Side-chain changes in a nanobody against the isomerase mll1393

The target is the uncharacterized isomerase mll1393 from Mesorhizobium japonicum: MQTRNYLLYDVFTTERLAGNPLAVVLDCKGLDTIAMQAIAREFNLSETVFVLPPDNPKHKNRIRIFTPDYEMPFAGHPTVGSAIALAELAGESGAGIFVLEENIGPVRCAVSRHDGAAFAEFDLAKLPEPLQLEADPQAIGAALGLAPHEIGFENHRVAFWSAGVPYVTIPVANLEAAGRIRLDNQAWSELAPRKSEWAFASPYVYCRETVNHESAFHVRMIVPGTPSYEDPATGSAAAAFAGAIMHFDAPTDGISQLWIEQGLEMGRPSRIRLELTVQGGKLASARIGGHAVKVADGKLFI

The starting binder is a nanobody (VHH) of 121 residues: ELQLVESGGGLVQAGGSLTVSCAASGFTFNRYGMGWSRQAPGKERELVAGISSGGSTYYADTVKGRFTISRDNAKNTLYLQMNSLKPEDTAMYYCARDIYGRYDYSRFDYWGQGTQVTVSG

This is the structural model for those sequences.
Amino acid sequence: MQTRNYLLYDVFTTERLAGNPLAVVLDCKGLDTIAMQAIAREFNLSETVFVLPPDNPKHKNRIRIFTPDYEMPFAGHPTVGSAIALAELAGESGAGIFVLEENIGPVRCAVSRHDGAAFAEFDLAKLPEPLQLEADPQAIGAALGLAPHEIGFENHRVAFWSAGVPYVTIPVANLEAAGRIRLDNQAWSELAPRKSEWAFASPYVYCRETVNHESAFHVRMIVPGTPSYEDPATGSAAAAFAGAIMHFDAPTDGISQLWIEQGLEMGRPSRIRLELTVQGGKLASARIGGHAVKVADGKLFI
Amino acid sequence: ELQLVESGGGLVQAGGSLTVSCAASGFTFNRYGMGWSRQAPGKERELVAGISSGGSTYYADTVKGRFTISRDNAKNTLYLQMNSLKPEDTAMYYCARDIYGRYDYSRFDYWGQGTQVTVSG
């Protein structure tokens, strides 16, 4: 009989019981892939992380990331959450930089204190690219339960962007419109572009009006399905959204840091920081970051 | 108006072959993945086979090498060819539409009424 210690963190939040939950299973040498997948299914969170010794001794750790159903090569909130959890476990309270080995490759993480709470960020491996969208904006609005005049604001229009995972970015008029969306899964399935031969891209709804005055945008991300699922905080979607921001807002050269609020309607308020480095009117680099807070720890008897 | 109608079930001797088919209507067939699930009496429904919109396939280990899933997009029809049938293949076979993908076992959003396959012997 073996045991493994685990940590539970809420990511993209300074408050417990908000953000996107993450389980971090420690000392995972000797667990095989079948066992890791079974443990991830047991937790039944968006993702579970398994901490392993690094292959390169100069790196902090190797991590493996699982949904309840499959292994991912990389994911945003697991990287932020793992970076913070491992730094706190080691008693590191100051600013630091280390590398987490992930299946996609080494990921350089910066951990620090921001507003009195632990904060981590990493560079995007792939910058957002525009994709062709054939869908009619009025049809998109109808699939969300919105009138045509509620789709768009200023010069922002419906678009299709990817920084690895593609999303349909859908500007809506205000918080009231965003609060009323209800995804008609059948209508969405008939008009949405695909993200793979197996699945349709998810809608990423955003508006300029925000609940928190420090936020640049209010967003919602809904995974189509029966039933559909609303994600509290979606790092890959924020990465794709950087493309829409660059295209429609055209930020001036320099470094811009934007807070994006998500999860408020589904009851897990979250904040993702998107950092844009603009050179010559183009996006040169971008970072995803956020806070995380420990919620619980325990032992798995496995 | 969305409909999935299975046909081709019946009684067959062990070692025999059978093809079940599914006629689809009320949606744009070639945009979706499709699949077959089955449920034996007193057991939970289990995934049998799936096929993506692009033609990629997967099979449960219990049927791999014996069953073949295919689709005809021009006829809006899904097929399951079952060879070397065993008594444990006895079940109600359901056609289903897939919109979630296969990363975590395909999650179907709509099901047909099913067609009974009974393998004797």

The site includes a helical stretch of the target around S189 and E190, a loop carrying E197, W198 and F200, and loops at D69 and P224 to T226. Initially the binder's CDR1 lies against the helix, CDR2 meets target E197 and W198, and CDR3 reaches all three loops. Residues are numbered sequentially along each chain, not by an antibody scheme.

Every structure and every effect on binding described here is computed, not measured. Each variant is made from the best design so far, the incumbent, and compared with it.

The G101V variant is likely to bind the target less avidly than the starting design. In CDR3, G101 forms a backbone-to-backbone hydrogen bond with target W198, whereas the valine variant cannot be placed reliably. Backbone pairing brings two chains close together, so there may be little room for a side chain. Glycine stays.

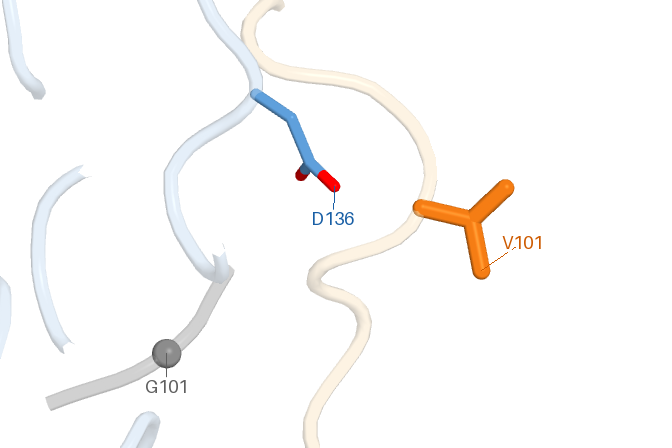
G101V near target D136, with the old binder laid onto the new pose, the old residue in gray, the new in orange and the target in blue. The close-ups each come from a single predicted structure, whose polar contacts are dashed; the discussion ignores those that don't recur across predictions.

R31T, compared with the incumbent, is predicted to reduce affinity for the target. R31 in CDR1 hydrogen-bonds to the backbone of target S189, E190 and A192, rests against E190 and F200, and bonds to R194 through its own backbone. The threonine variant's position is uncertain, but so short a side chain probably cannot span the same backbone groups. Arginine is retained.

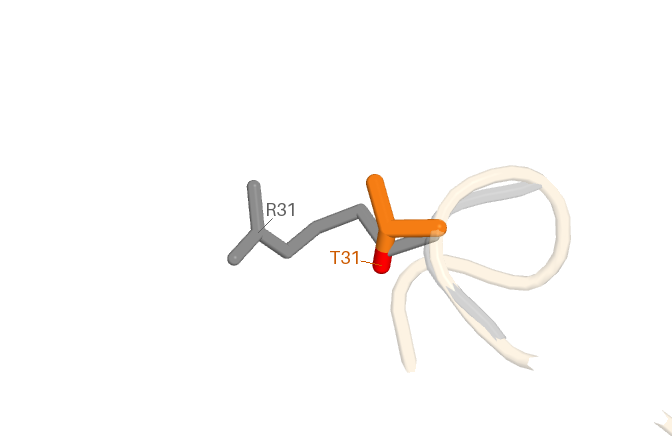
R31T, with the old binder laid onto the new pose and no target residue near enough to draw.

If the binder undergoes S106P, its complex with the target is expected to form far more readily. The CDR3 serine has no lasting contact, while proline sits against target W198. The binder also shifts: Y100 meets target N185, D104 meets target K195, and G101 pairs with the backbone of target F200. In exchange, R97 loses its hydrogen bond to target Q186, and Y100 its packing against target T226. Proline's ring suits an aromatic face and restricts the loop, either of which could help. This variant becomes the incumbent.

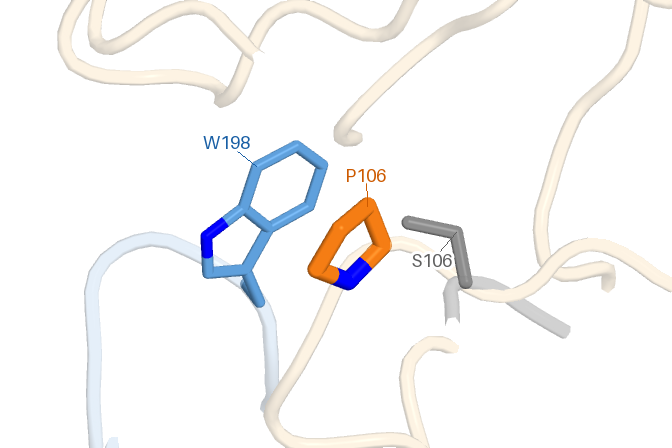
S106P beside target W198, with the old binder laid onto the new pose.

The T28V variant is likely to bind far less avidly than the incumbent. T28 in CDR1 hydrogen-bonds to target E190, and with valine no dependable arrangement emerges. Valine has nearly the same shape but a methyl in place of the hydroxyl, which suggests that the bond to the carboxylate is what matters. Threonine stays.

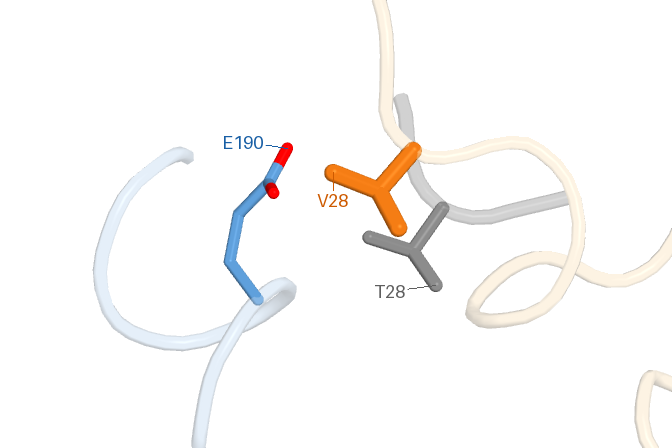
T28V beside target E190.

S56V is predicted to reduce affinity sharply relative to the incumbent. S56 in CDR2 hydrogen-bonds to target E197, while the valine variant's contacts cannot be assigned with confidence. A nonpolar group here would plausibly leave the charged glutamate short of a partner. The mutation is dropped.

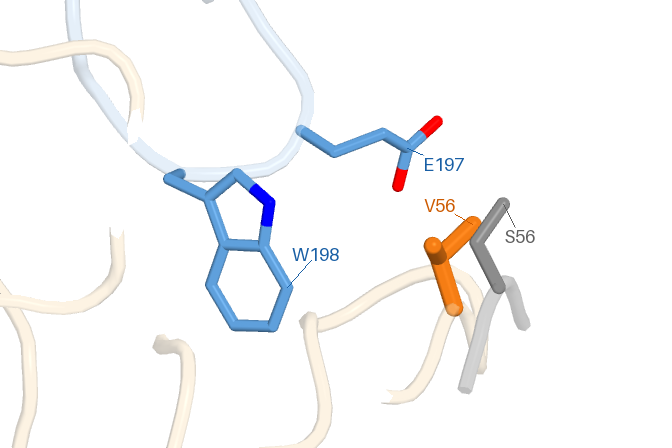
S56V with target E197 and W198.

With R107Q, the complex is expected to form far less readily. R107 in CDR3 makes a salt bridge with target D69, and the glutamine variant has no well-defined placement. Glutamine can donate hydrogen bonds but is neutral, so the missing charge, perhaps together with the shorter reach, is the likely cause. Arginine remains.

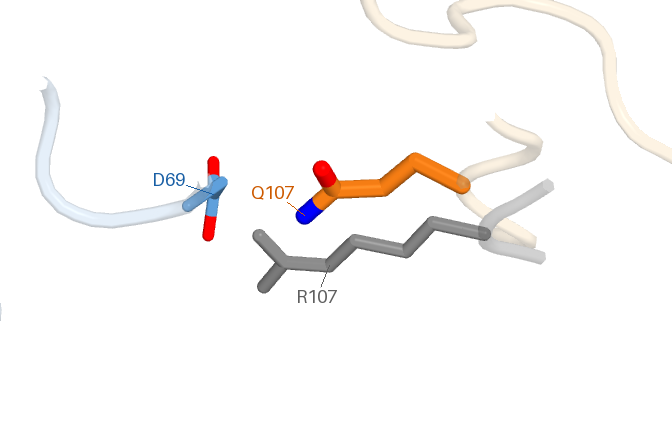
R107Q beside target D69.

The P106I variant is likely to bind much less avidly than the incumbent. Proline lies against target W198, but where the isoleucine variant sits is unclear. Since both serine and isoleucine fare much worse than proline, a hydrophobic side chain alone seems insufficient, and the ring's shape or its hold on the backbone probably counts. Proline is kept.

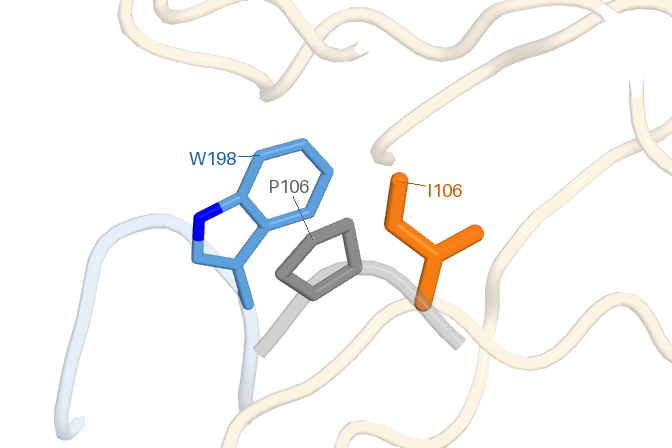
P106I beside target W198.

G33A, compared with the incumbent, is predicted to enhance affinity. Glycine in this CDR1 position only grazes target W198, whereas alanine packs against it. The added methyl appears to fill a small gap beside the indole, outweighing the loss of binder F108's contact with the same tryptophan. The incumbent is now G33A+S106P.

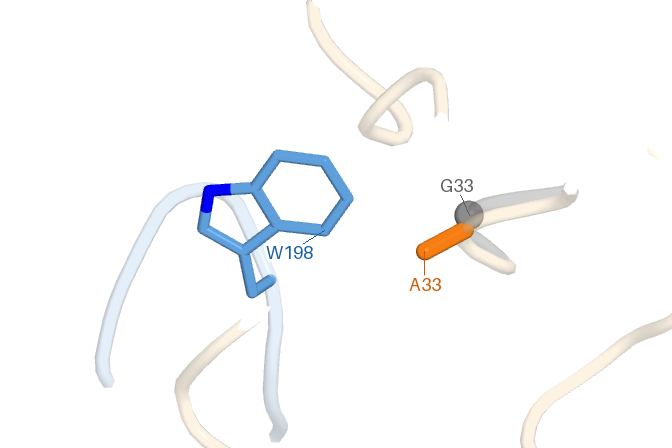
G33A beside target W198.

If the binder undergoes Y100N, the complex is expected to form about as readily. The CDR3 tyrosine lies against target N185, G225 and T226. Asparagine touches target N185, P224 and G225, and hydrogen-bonds to both the backbone and the side chain of T226. Polar bonds seem to compensate for the lost aromatic surface. With no clear gain, tyrosine stays.

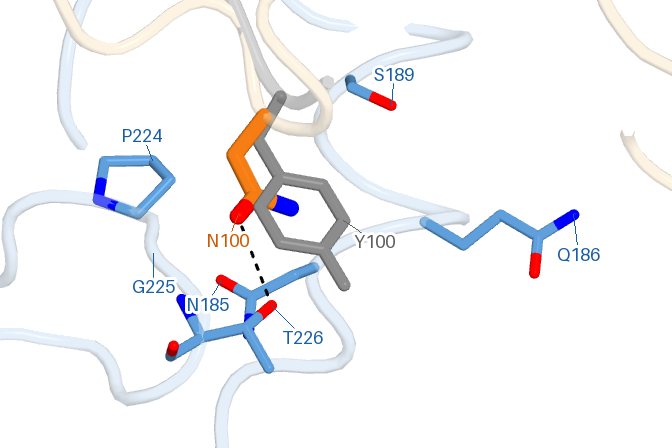
Y100N among target N185, Q186, S189, P224, G225 and T226.

The I99G variant is likely to bind about as well as the incumbent. I99 in CDR3 only brushes target S189, and glycine is similarly marginal against target G225. Elsewhere, gains such as binder T28 packing against target E190 accompany losses such as binder Y32's hydrogen bond to that residue. The isoleucine apparently contributes little, but the incumbent is unchanged.

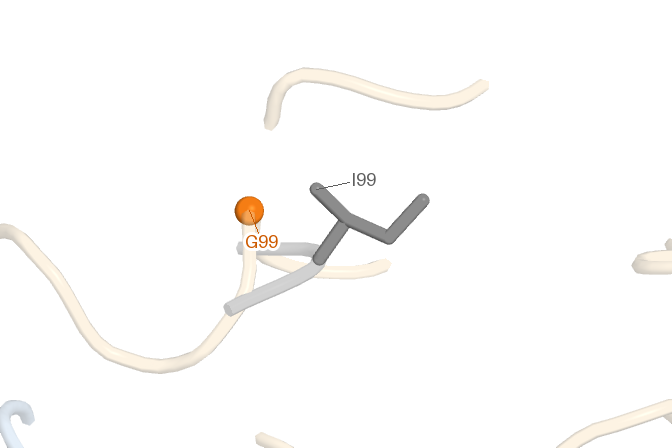
I99G, with no target residue near enough to draw.

I99N is predicted to enhance affinity over the incumbent. Where isoleucine hardly reaches the target, asparagine rests on target G225 and hydrogen-bonds to the backbone of T226. Binder R102 gains a bond to the backbone of target P227, and Y110 one to target T226, although R31 and Y32 give up contacts with target E190, and Y32 with target F200. Because simply removing the side chain is neutral, the benefit probably comes from the new polar contacts. I99N joins the incumbent.

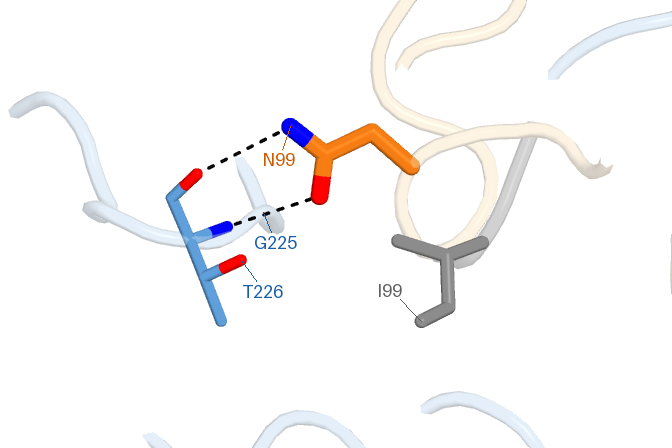
I99N with target G225 and T226.

With Y105N, the complex is expected to form about as readily as before. Y105 in CDR3 hydrogen-bonds to target D69 and lies against D69 and Y70, while asparagine keeps only the Y70 contact. Its neighbors may make up the difference: Y103 now meets target D69, and D104 trades packing against target K195 for target Y70. The mutation is not carried forward.

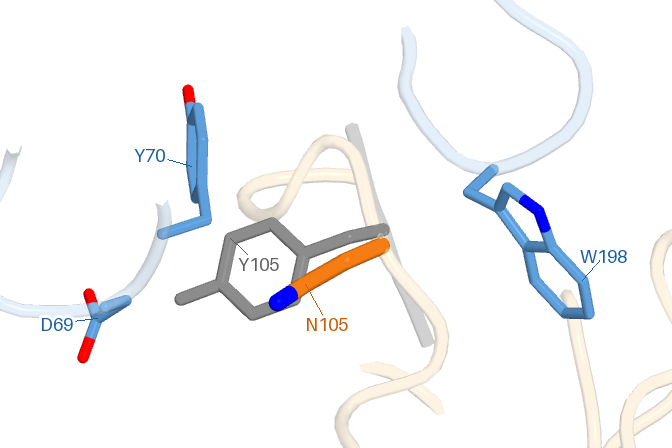
Y105N with target D69, Y70 and W198.

The G101W variant is likely to bind far less avidly than the incumbent. Tryptophan keeps glycine's backbone bond to target F200 and adds packing against target N185, S189, F200, P224 and G225. However, binder N99 loses its hold on target G225 and T226, and R31 loses its bond to target R194 even as CDR1 gains contacts with target E190. The bulky ring seems to disturb more than it adds, and glycine is kept.

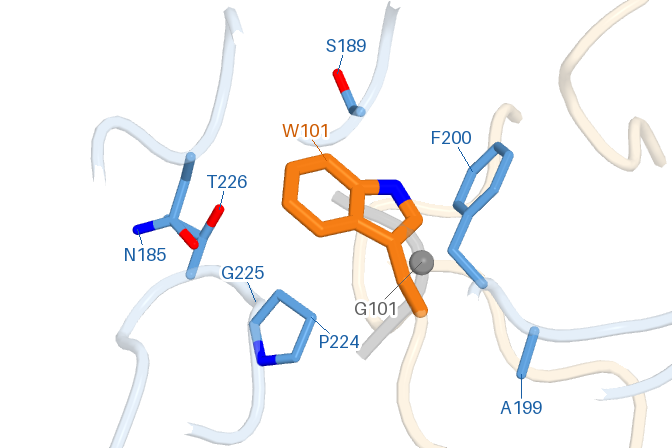
G101W among target N185, S189, A199, F200, P224, G225 and T226.

G101H, compared with the incumbent, is predicted to reduce affinity greatly. Histidine pairs its backbone with target P224 instead of F200 and leans on P224 and G225. Binder T28 and R31 gain packing on the helix, but Y32 loses target S189, and S53 its bond to target R194. Together with valine and tryptophan, this suggests that a sizeable side chain here upsets the seating of the binder. The incumbent stands.

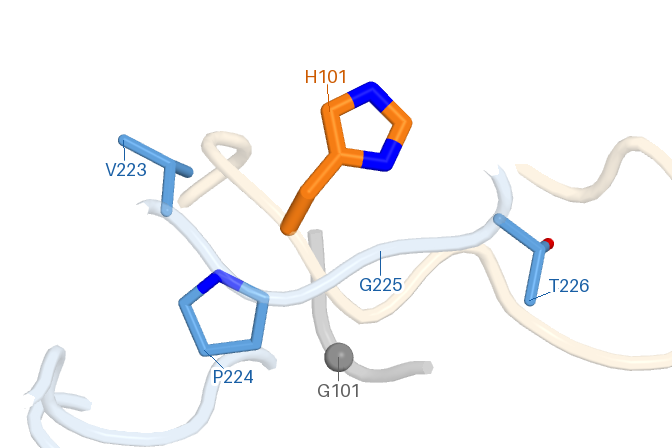
G101H with target V223, P224, G225 and T226, the old binder laid onto the new pose.

The best design overall is G33A+I99N+S106P, which has a confidently modelled interface and is predicted to bind far better than the start: ELQLVESGGGLVQAGGSLTVSCAASGFTFNRYAMGWSRQAPGKERELVAGISSGGSTYYADTVKGRFTISRDNAKNTLYLQMNSLKPEDTAMYYCARDNYGRYDYPRFDYWGQGTQVTVSG

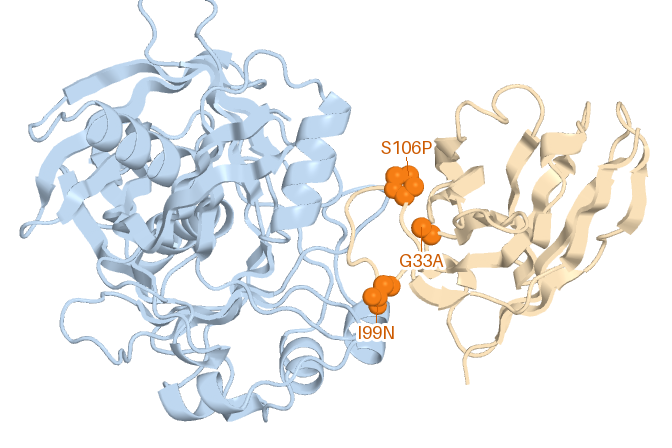
The whole final complex, with the target in pale blue, the binder in pale orange and the side chains that differ from the start as orange spheres.

The predictions favor a binder that fits compact nonpolar residues around target W198, with alanine at 33 and proline at 106. They favor a partner for each of the target's acids: hydroxyls at binder positions 28 and 56 for E190 and E197, and arginine at 107 for D69. Target backbone is best served by arginine at 31 near the end of the helix, asparagine at 99 beside T226, and glycine at 101 against F200. Binder positions 100 and 105 are more forgiving, each accepting asparagine in place of tyrosine. The changes to avoid, by these predictions, are replacing the hydroxyl residues with valine, exchanging either arginine for a shorter neutral residue, giving up the proline, and adding bulk at 101, even when that bulk makes new contacts.